# Redesigning a minibinder against a Coriobacteriales serine/threonine protein kinase

The target, possibly one domain of this kinase: MDPFLSQVAVTAVTSAVSIAVGWAMGGIKGAAKERAQAKAESDRSREEARKEAAQDRETTHQILKTLLYCRLADMHRRYVVDGVPCTPADKQEAEEVFREYHDVLGGNGSGTALYKEIMAAHVA

The starting binder, 67 residues long: RRRRRRRLRLLLKQVKANLKRMEKAAADDDDDDDDDDDADDAAREIRKLYRIARIVEKSIKDTEADQ

Computed backbone of the complex, before any changes:
Amino acid sequence: MDPFLSQVAVTAVTSAVSIAVGWAMGGIKGAAKERAQAKAESDRSREEARKEAAQDRETTHQILKTLLYCRLADMHRRYVVDGVPCTPADKQEAEEVFREYHDVLGGNGSGTALYKEIMAAHVA
Amino acid sequence: RRRRRRRLRLLLKQVKANLKRMEKAAADDDDDDDDDDDADDAAREIRKLYRIARIVEKSIKDTEADQ
């Protein structure tokens, strides 16, 4: 059979499909472009909101970690430096504060040292 | 001393504002699809941070009582 005719037919079909897709895309493109642009804008807006939420989360983590450290430092001053008797309830609070500081928010060794000294403080 | 307490309260106010924005963002995601695992994780994180914020708020009040 005619291999030249077969090659021409394949090329012609491939070209016609490409042209038809281009024309169909041109005709539908106006509506599809508007939907694609609206979706892209919505996706971009949602991505920006997620980035803002991630920043808010990180800032919140840092602020809370600092505030919990300040509480541990205050308790250390009161029960270790000033020698105020530390009740079992006070030790329970220190443990709760430290757990949130260290285990939840990833607070470092300075808070651990404060906590250990508070827990070693004289029980009322 | 009062300057330090005012500073702590301002930081706590910032935390509450941040958490409110995070809640709004999580609510928008919760409406979208069937992937509830991500929404549940966000809700758990926000509840956890509110719990920590309440601990911090109590400690600021205790510092006031000591003053």

The site is helical. Its hydrophobic middle includes target Ile63, Leu64, Leu67, Leu68, Val104 and Leu105, bordered by charged residues such as Arg50, Asp56, Arg57, Arg71 and Glu100. The binder meets it with two helices joined by an acidic loop.

All structures and binding effects described here are predicted by computation, not measured. Each candidate adds binder mutations to the current lead, the best design so far, and is compared with it.

## 1. What do Leu12Gly and Ala25Arg do?

The pair comes out behind in the prediction and is dropped. In helix 1, binder Gly12 loses leucine's light contact with target Leu67, while position 25 grazes target Asp56 instead of Ala53. The binder shifts, and its Val15, Asn18 and Ile52 each lose some packing. Glycine may loosen the helix, or arginine may fit poorly.

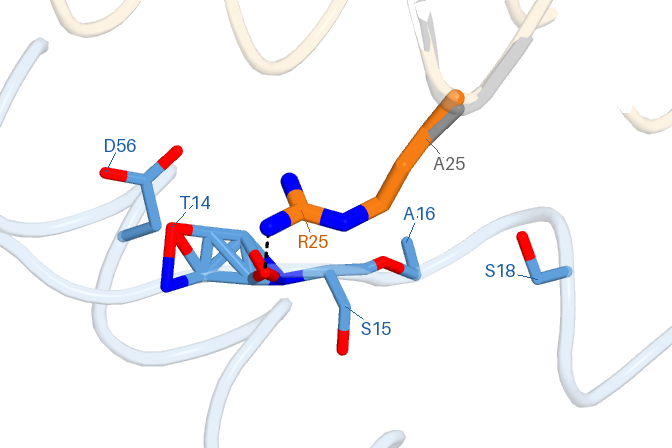
Ala25Arg near target Asp56, with the old binder laid onto the new pose, the old side chain gray, the new one orange and target residues blue. Only one of the repeated predictions is pictured each time, with dashes for its possible hydrogen bonds; the description keeps to bonds found in a majority of the models.

## 2. How do Leu19Met and Lys58Ile fare?

By the model, this candidate is less likely to bind. Binder Leu19 in helix 1 rests against target Thr60, which the more flexible methionine only brushes. Binder position 58 in helix 2 has no lasting contact either way, so looser packing is a plausible but unproven cause.

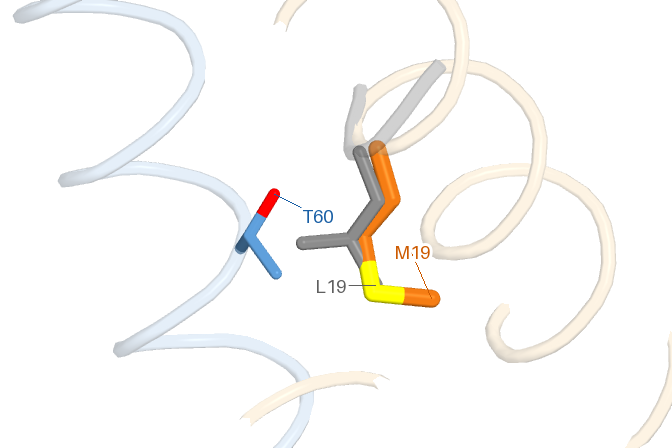
Leu19Met beside target Thr60.

## 3. What comes of Ala25Val with Asp34Glu?

It comes out ahead in the prediction and becomes the current lead. Binder Ala25 hardly reaches target Ala53, whereas valine sits against both Ala49 and Ala53. Binder loop position 34 stays free. The gain probably comes from a modest hydrophobic group covering the small target alanines, though valine is not tested alone.

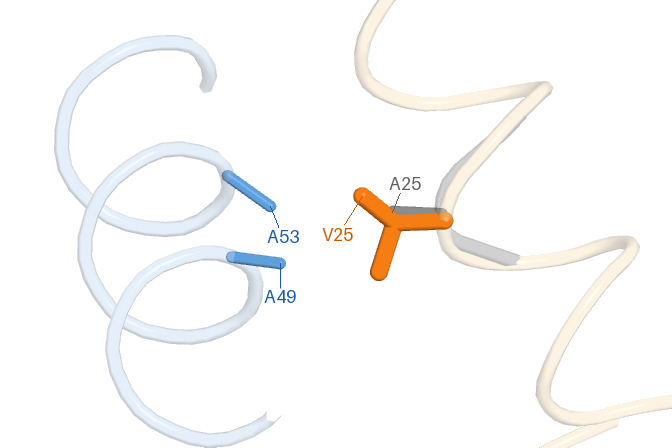
Ala25Val with target Ala49 and Ala53, the old binder laid onto the new pose.

## 4. Do Leu49Phe and Asp62Thr make a difference?

The prediction is about level, so the current lead stays. In helix 2, binder Phe49 keeps leucine's contacts with target His61 and Leu64 and adds Arg57 and Thr60. Binder Thr62 removes a negative charge near target Glu93. These apparent gains may be offset as binder Glu45 loses its hydrogen bond to target His61 and binder Ile52 leaves target Val104.

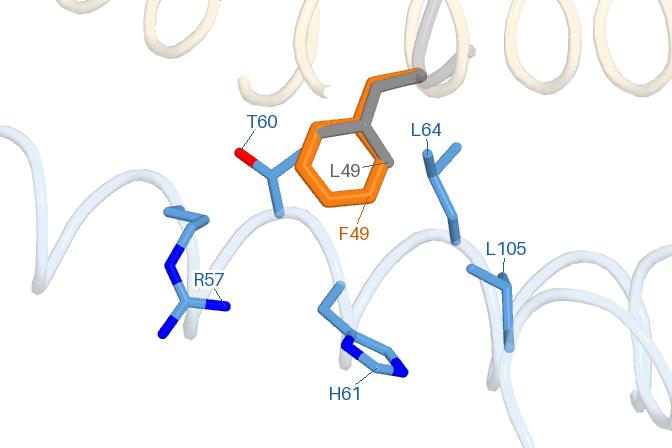
Leu49Phe among target Arg57, Thr60, His61, Leu64 and Leu105.

## 5. What happens with Asp29Leu?

The model makes it more likely to bind, and it is carried forward. Late in helix 1, binder Asp29 only skims target Arg50 despite their opposite charges. Leucine settles against that arginine, probably using the nonpolar stretch of its long side chain.

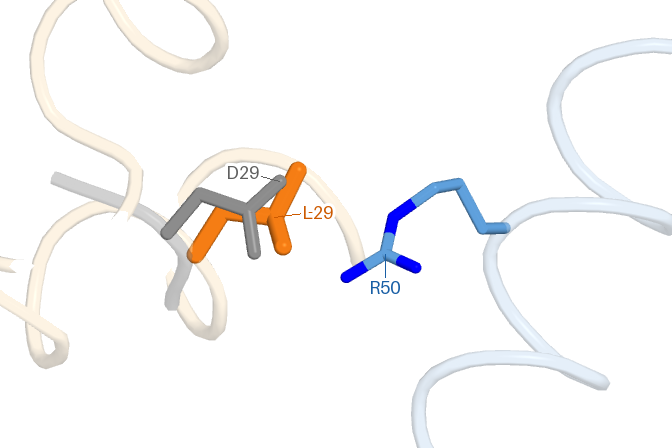
Asp29Leu beside target Arg50.

## 6. Where do Val15Ile and Ala53Pro leave the design?

They leave it far behind in the prediction. In helix 1, binder Ile15 keeps valine's packing with target Ile63 and Leu64 but loses Thr60, and binder Leu11 parts from target Ile63. Binder Pro53 meets target Leu64 more fully than alanine does. However, proline lacks the backbone hydrogen a helix needs, so distortion of helix 2 is a likely contributor.

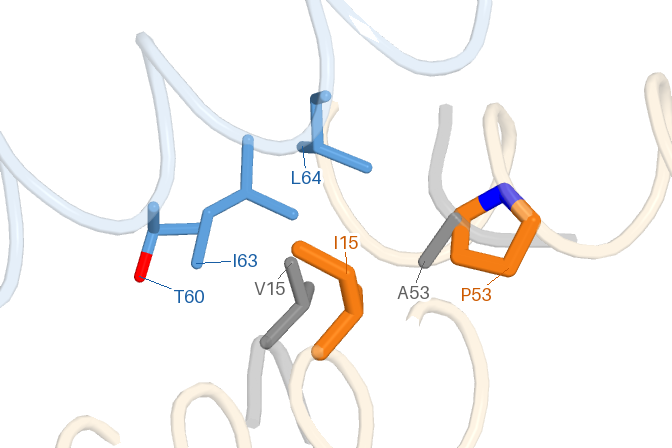
Val15Ile and Ala53Pro with target Thr60, Ile63 and Leu64.

## 7. How does Ser59Met compare?

It is less likely to bind, by the model. Binder Ser59 in helix 2 lies against target Arg71, and methionine also reaches target Leu68 and Val97. Meanwhile binder Thr63 loses its hydrogen bond to target Arg71. The added bulk may disturb this partly polar area more than the packing repays.

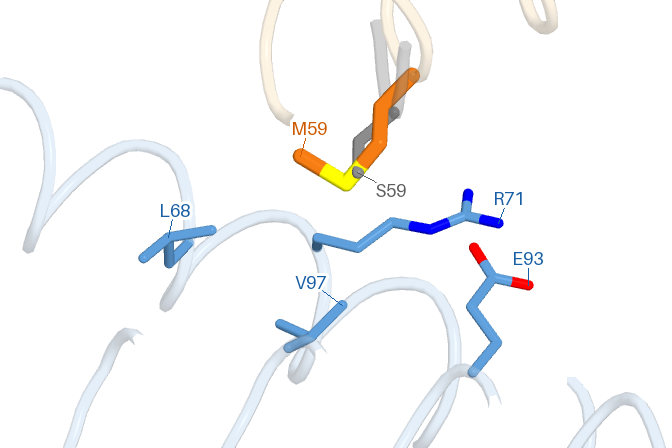
Ser59Met among target Leu68, Arg71, Glu93 and Val97.

## 8. What is the effect of Lys48Asp?

The prediction hardly moves, and the mutation is not kept. In helix 2, binder Lys48 lays its long chain against target Val104, which the short aspartate scarcely reaches. With small gains and losses elsewhere, that contact appears dispensable.

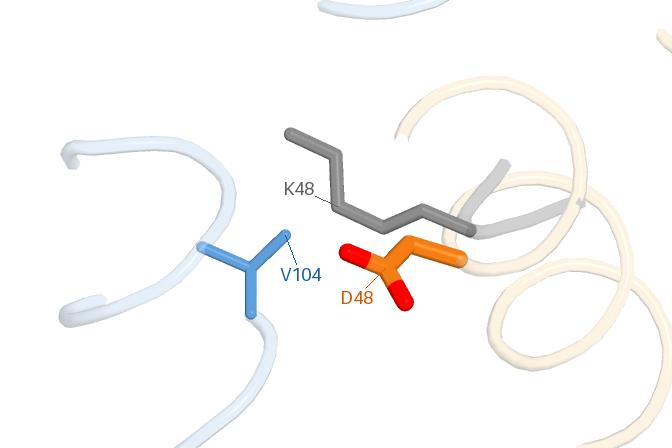
Lys48Asp beside target Val104.

## 9. What about Asp38Glu with Lys58Arg?

This candidate is about as likely to bind as the current lead, by the model. Neither original helix 2 residue holds a target contact. Binder Glu38 now forms a salt bridge with target Arg50, and binder Arg58 with target Glu96. Such pairs may gain little because water already solvates the charges well.

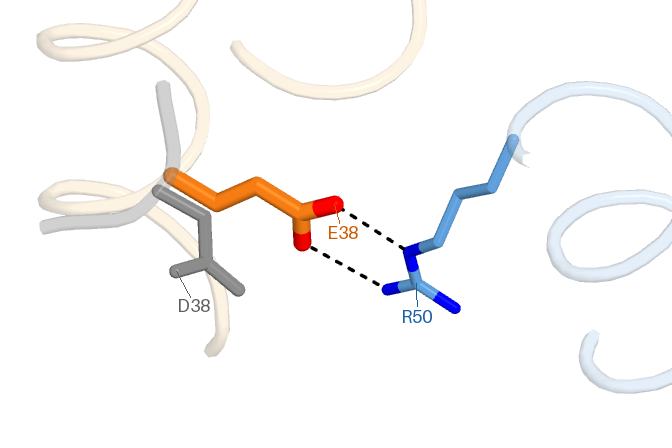
Asp38Glu beside target Arg50.

## 10. Do Asp62Glu and Asp66Asn change the outlook?

They come out about even in the prediction. Near the end of helix 2, binder Glu62 gains a salt bridge with target Arg71 but stays close to the negative target Glu93. Binder Asn66 has less contact with target Arg78 than aspartate does, so the effects may cancel.

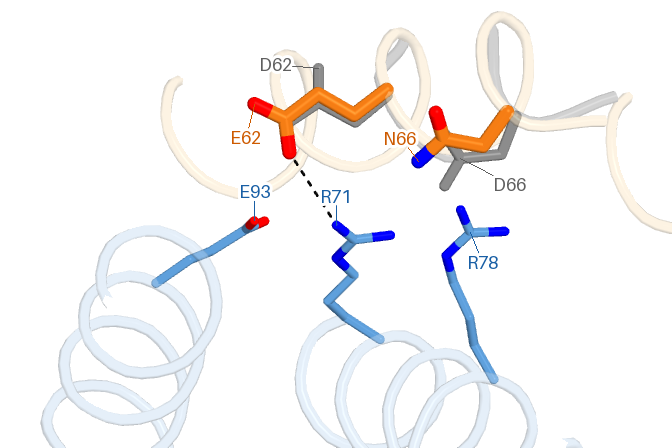
Asp62Glu and Asp66Asn with target Arg71, Arg78 and Glu93.

## 11. What does Leu12Ala do?

Modelled binding is essentially unchanged. Both side chains just graze target Leu67, suggesting that binder position 12 does not need leucine's bulk.

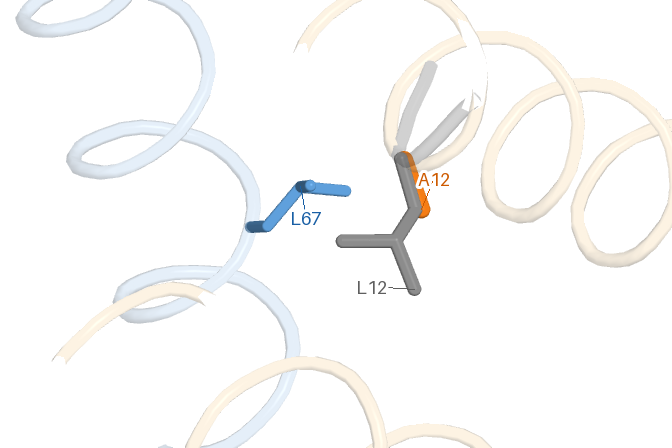
Leu12Ala beside target Leu67.

## 12. How do Asn18Met and Ile52Trp turn out?

By the model, the pair is far less likely to bind. In the current lead, binder Asn18 in helix 1 touches target Asp56 and hydrogen-bonds to target Thr60. Binder Ile52 in helix 2 nestles among target Leu64, Glu100, Val104 and Leu105. The candidate cannot be placed reliably, so its contacts are unknown. Methionine would forfeit the hydrogen bond, and tryptophan may overfill the pocket.

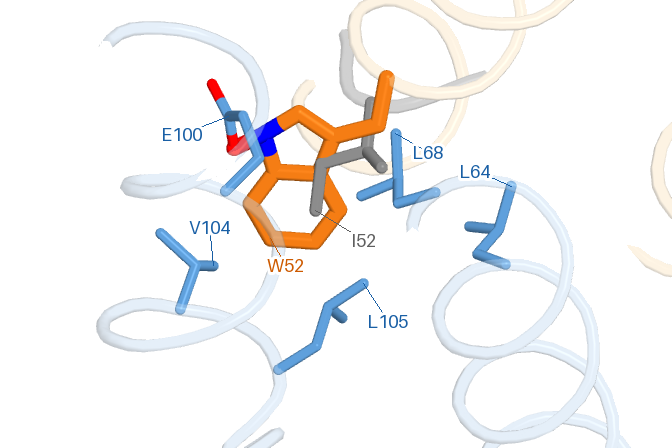
Ile52Trp with target Leu64, Leu68, Glu100, Val104 and Leu105.

## 13. What follows from Lys48Val and Thr63Leu?

The prediction is roughly a tie. Binder Val48 keeps only a glancing contact with target Val104. Near the end of helix 2, binder Leu63 trades threonine's hydrogen bond to target Arg71 for light contact with target Arg71 and Asp74. Neither original interaction seems essential.

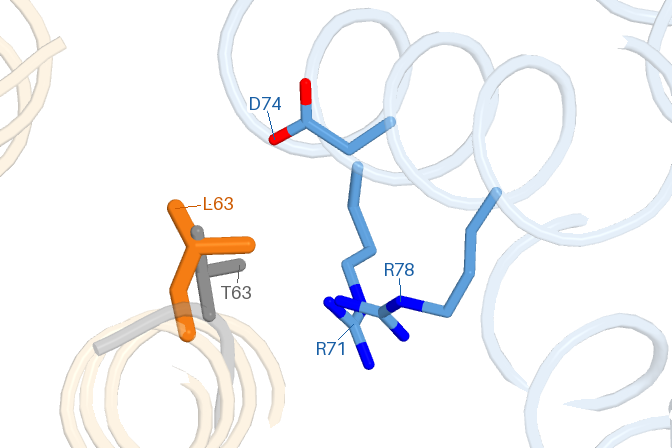
Thr63Leu near target Arg71, Asp74 and Arg78.

## 14. How does Leu19His with Leu49Tyr perform?

It falls far behind in the prediction. Binder His19 loses most of leucine's contact with target Thr60. Binder Tyr49 spreads over target Arg57, Thr60, His61 and Leu64 and hydrogen-bonds to His61, while binder Glu45 loses its bonds to target Arg57 and His61. Since phenylalanine is tolerated in candidate 4, the tyrosine hydroxyl, the polar histidine or both may be responsible.

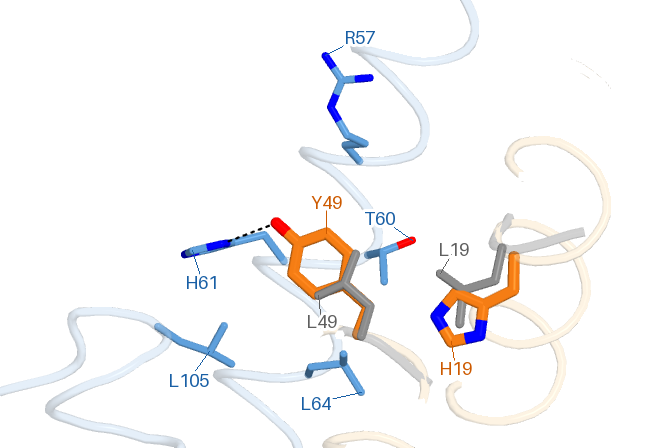
Leu49Tyr and Leu19His among target Arg57, Thr60, His61 and Leu64.

## 15. What do Asn18Asp and Ile52Val bring?

Binding becomes much less likely, by the model. Binder Asp18 loses the hydrogen bond to target Thr60 and puts a negative charge beside target Asp56. The smaller binder Val52 keeps target Leu64 and Glu100 but no longer reaches Val104 or Leu105. Repulsion and an underfilled pocket could both contribute.

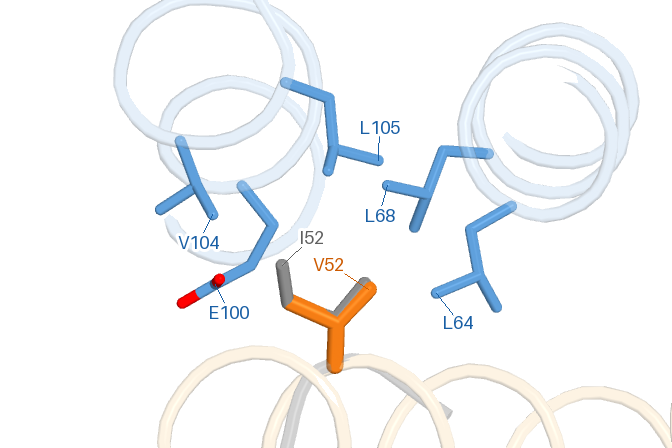
Ile52Val with target Leu64, Leu68, Glu100, Val104 and Leu105.

## 16. How do Leu8Gln and Ala42Leu compare?

Together they come out ahead in the prediction, giving a new current lead. In helix 1, binder Gln8 lies against target Leu67 as leucine does. In helix 2, binder Leu42 brushes target Ala53, where alanine has no stable contact. Binder Met22 also gains packing with target Ala53, and binder Val56 with target Leu64. The benefit may be indirect, and neither mutation can be credited alone.

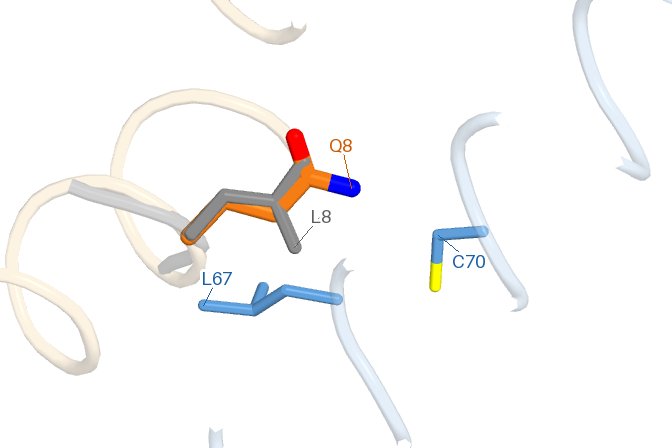
Leu8Gln near target Leu67 and Cys70.

## 17. What results from Leu12Tyr and Glu34Leu?

They finish about level in the prediction and are not kept. Binder Tyr12 still only skims target Leu67, and binder Leu34 in the loop gives up a faint contact with target Lys39. Both positions look peripheral.

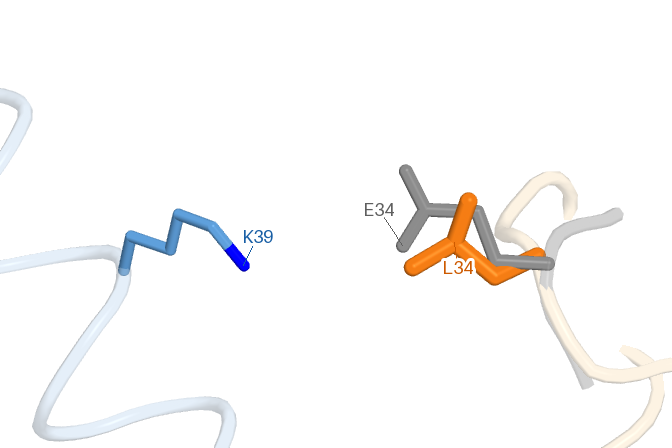
Glu34Leu near target Lys39.

## 18. Where does Glu34Trp with Ala53Phe land?

It lands behind in the prediction. Binder Trp34 leans on target Arg46 instead of grazing Lys39, while binder Phe53 touches target Leu64 as lightly as alanine does. Binder Val56, Thr63 and Asp66 lose contacts with target Leu64, Asp74 and Arg71, respectively. The added bulk may unseat the end of helix 2.

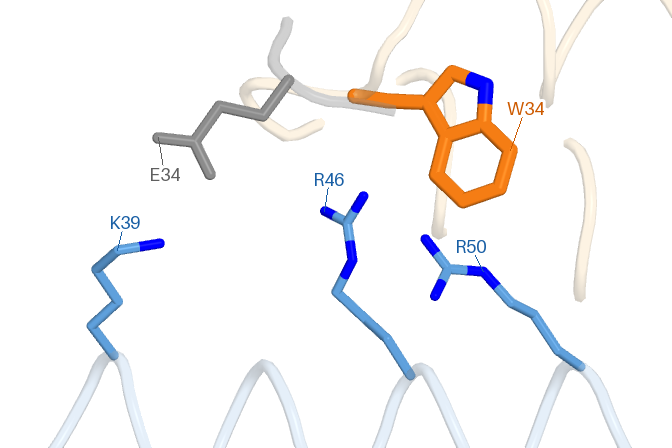
Glu34Trp near target Lys39, Arg46 and Arg50.

## 19. What does Leu19Ile change?

By the model, it is about equally likely to bind, so the current lead stays. Binder Leu19 now makes only slight contact with target Thr60, and its isomer does the same. Some packing is lost elsewhere without evident cost.

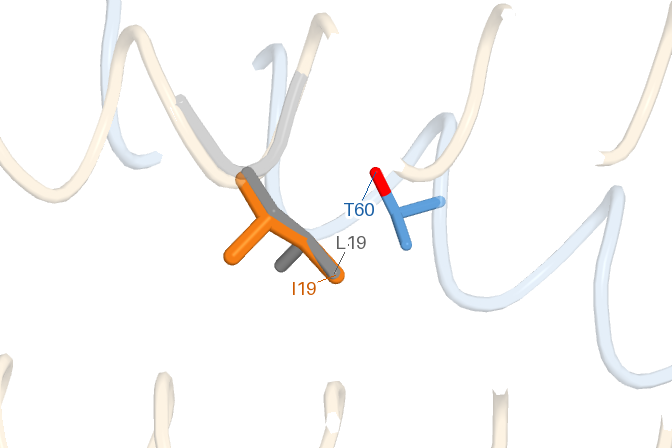
Leu19Ile beside target Thr60.

## Which design is best overall?

Candidate 16 is, carrying Leu8Gln, Ala25Val, Asp29Leu, Asp34Glu and Ala42Leu. It comes out far ahead of the start in the prediction, with a confidently modelled interface.

Its sequence: RRRRRRRQRLLLKQVKANLKRMEKVAADLDDDDEDDDDADDLAREIRKLYRIARIVEKSIKDTEADQ

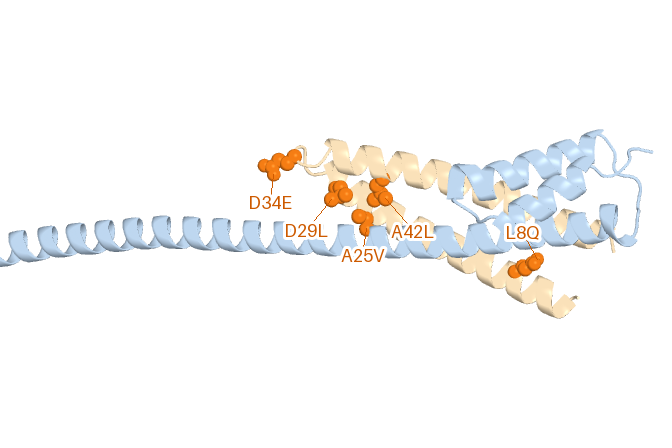
The final complex, with the target pale blue, the binder pale orange and side chains that differ from the start as orange spheres.

## What does this target want from a binder?

The predictions favor an aliphatic core, with binder Leu11, Val15, Ile52 and Val56 covering the target's hydrophobic middle. Polar contacts surround it: binder Asn18 with target Thr60, binder Arg21 with target Asp56, binder Glu45 with target Arg57 and His61, and binder Arg51 with target Glu100.

They also favor extending hydrophobic cover toward target Ala49, Arg50 and Ala53. Binder Leu29 is the clearest case, while Val25 and Leu42 each arrive with another mutation. Binder position 19 appears to suit leucine or isoleucine, and positions 12 and 48 accept varied side chains. Extra salt bridges at the rim bring no clear predicted gain.

The predictions favor keeping serine over methionine at binder position 59. On the evidence of paired mutations only, they also argue against resizing binder Ile52, replacing Asn18, putting proline or phenylalanine at position 53, and disrupting the bonds made by Glu45.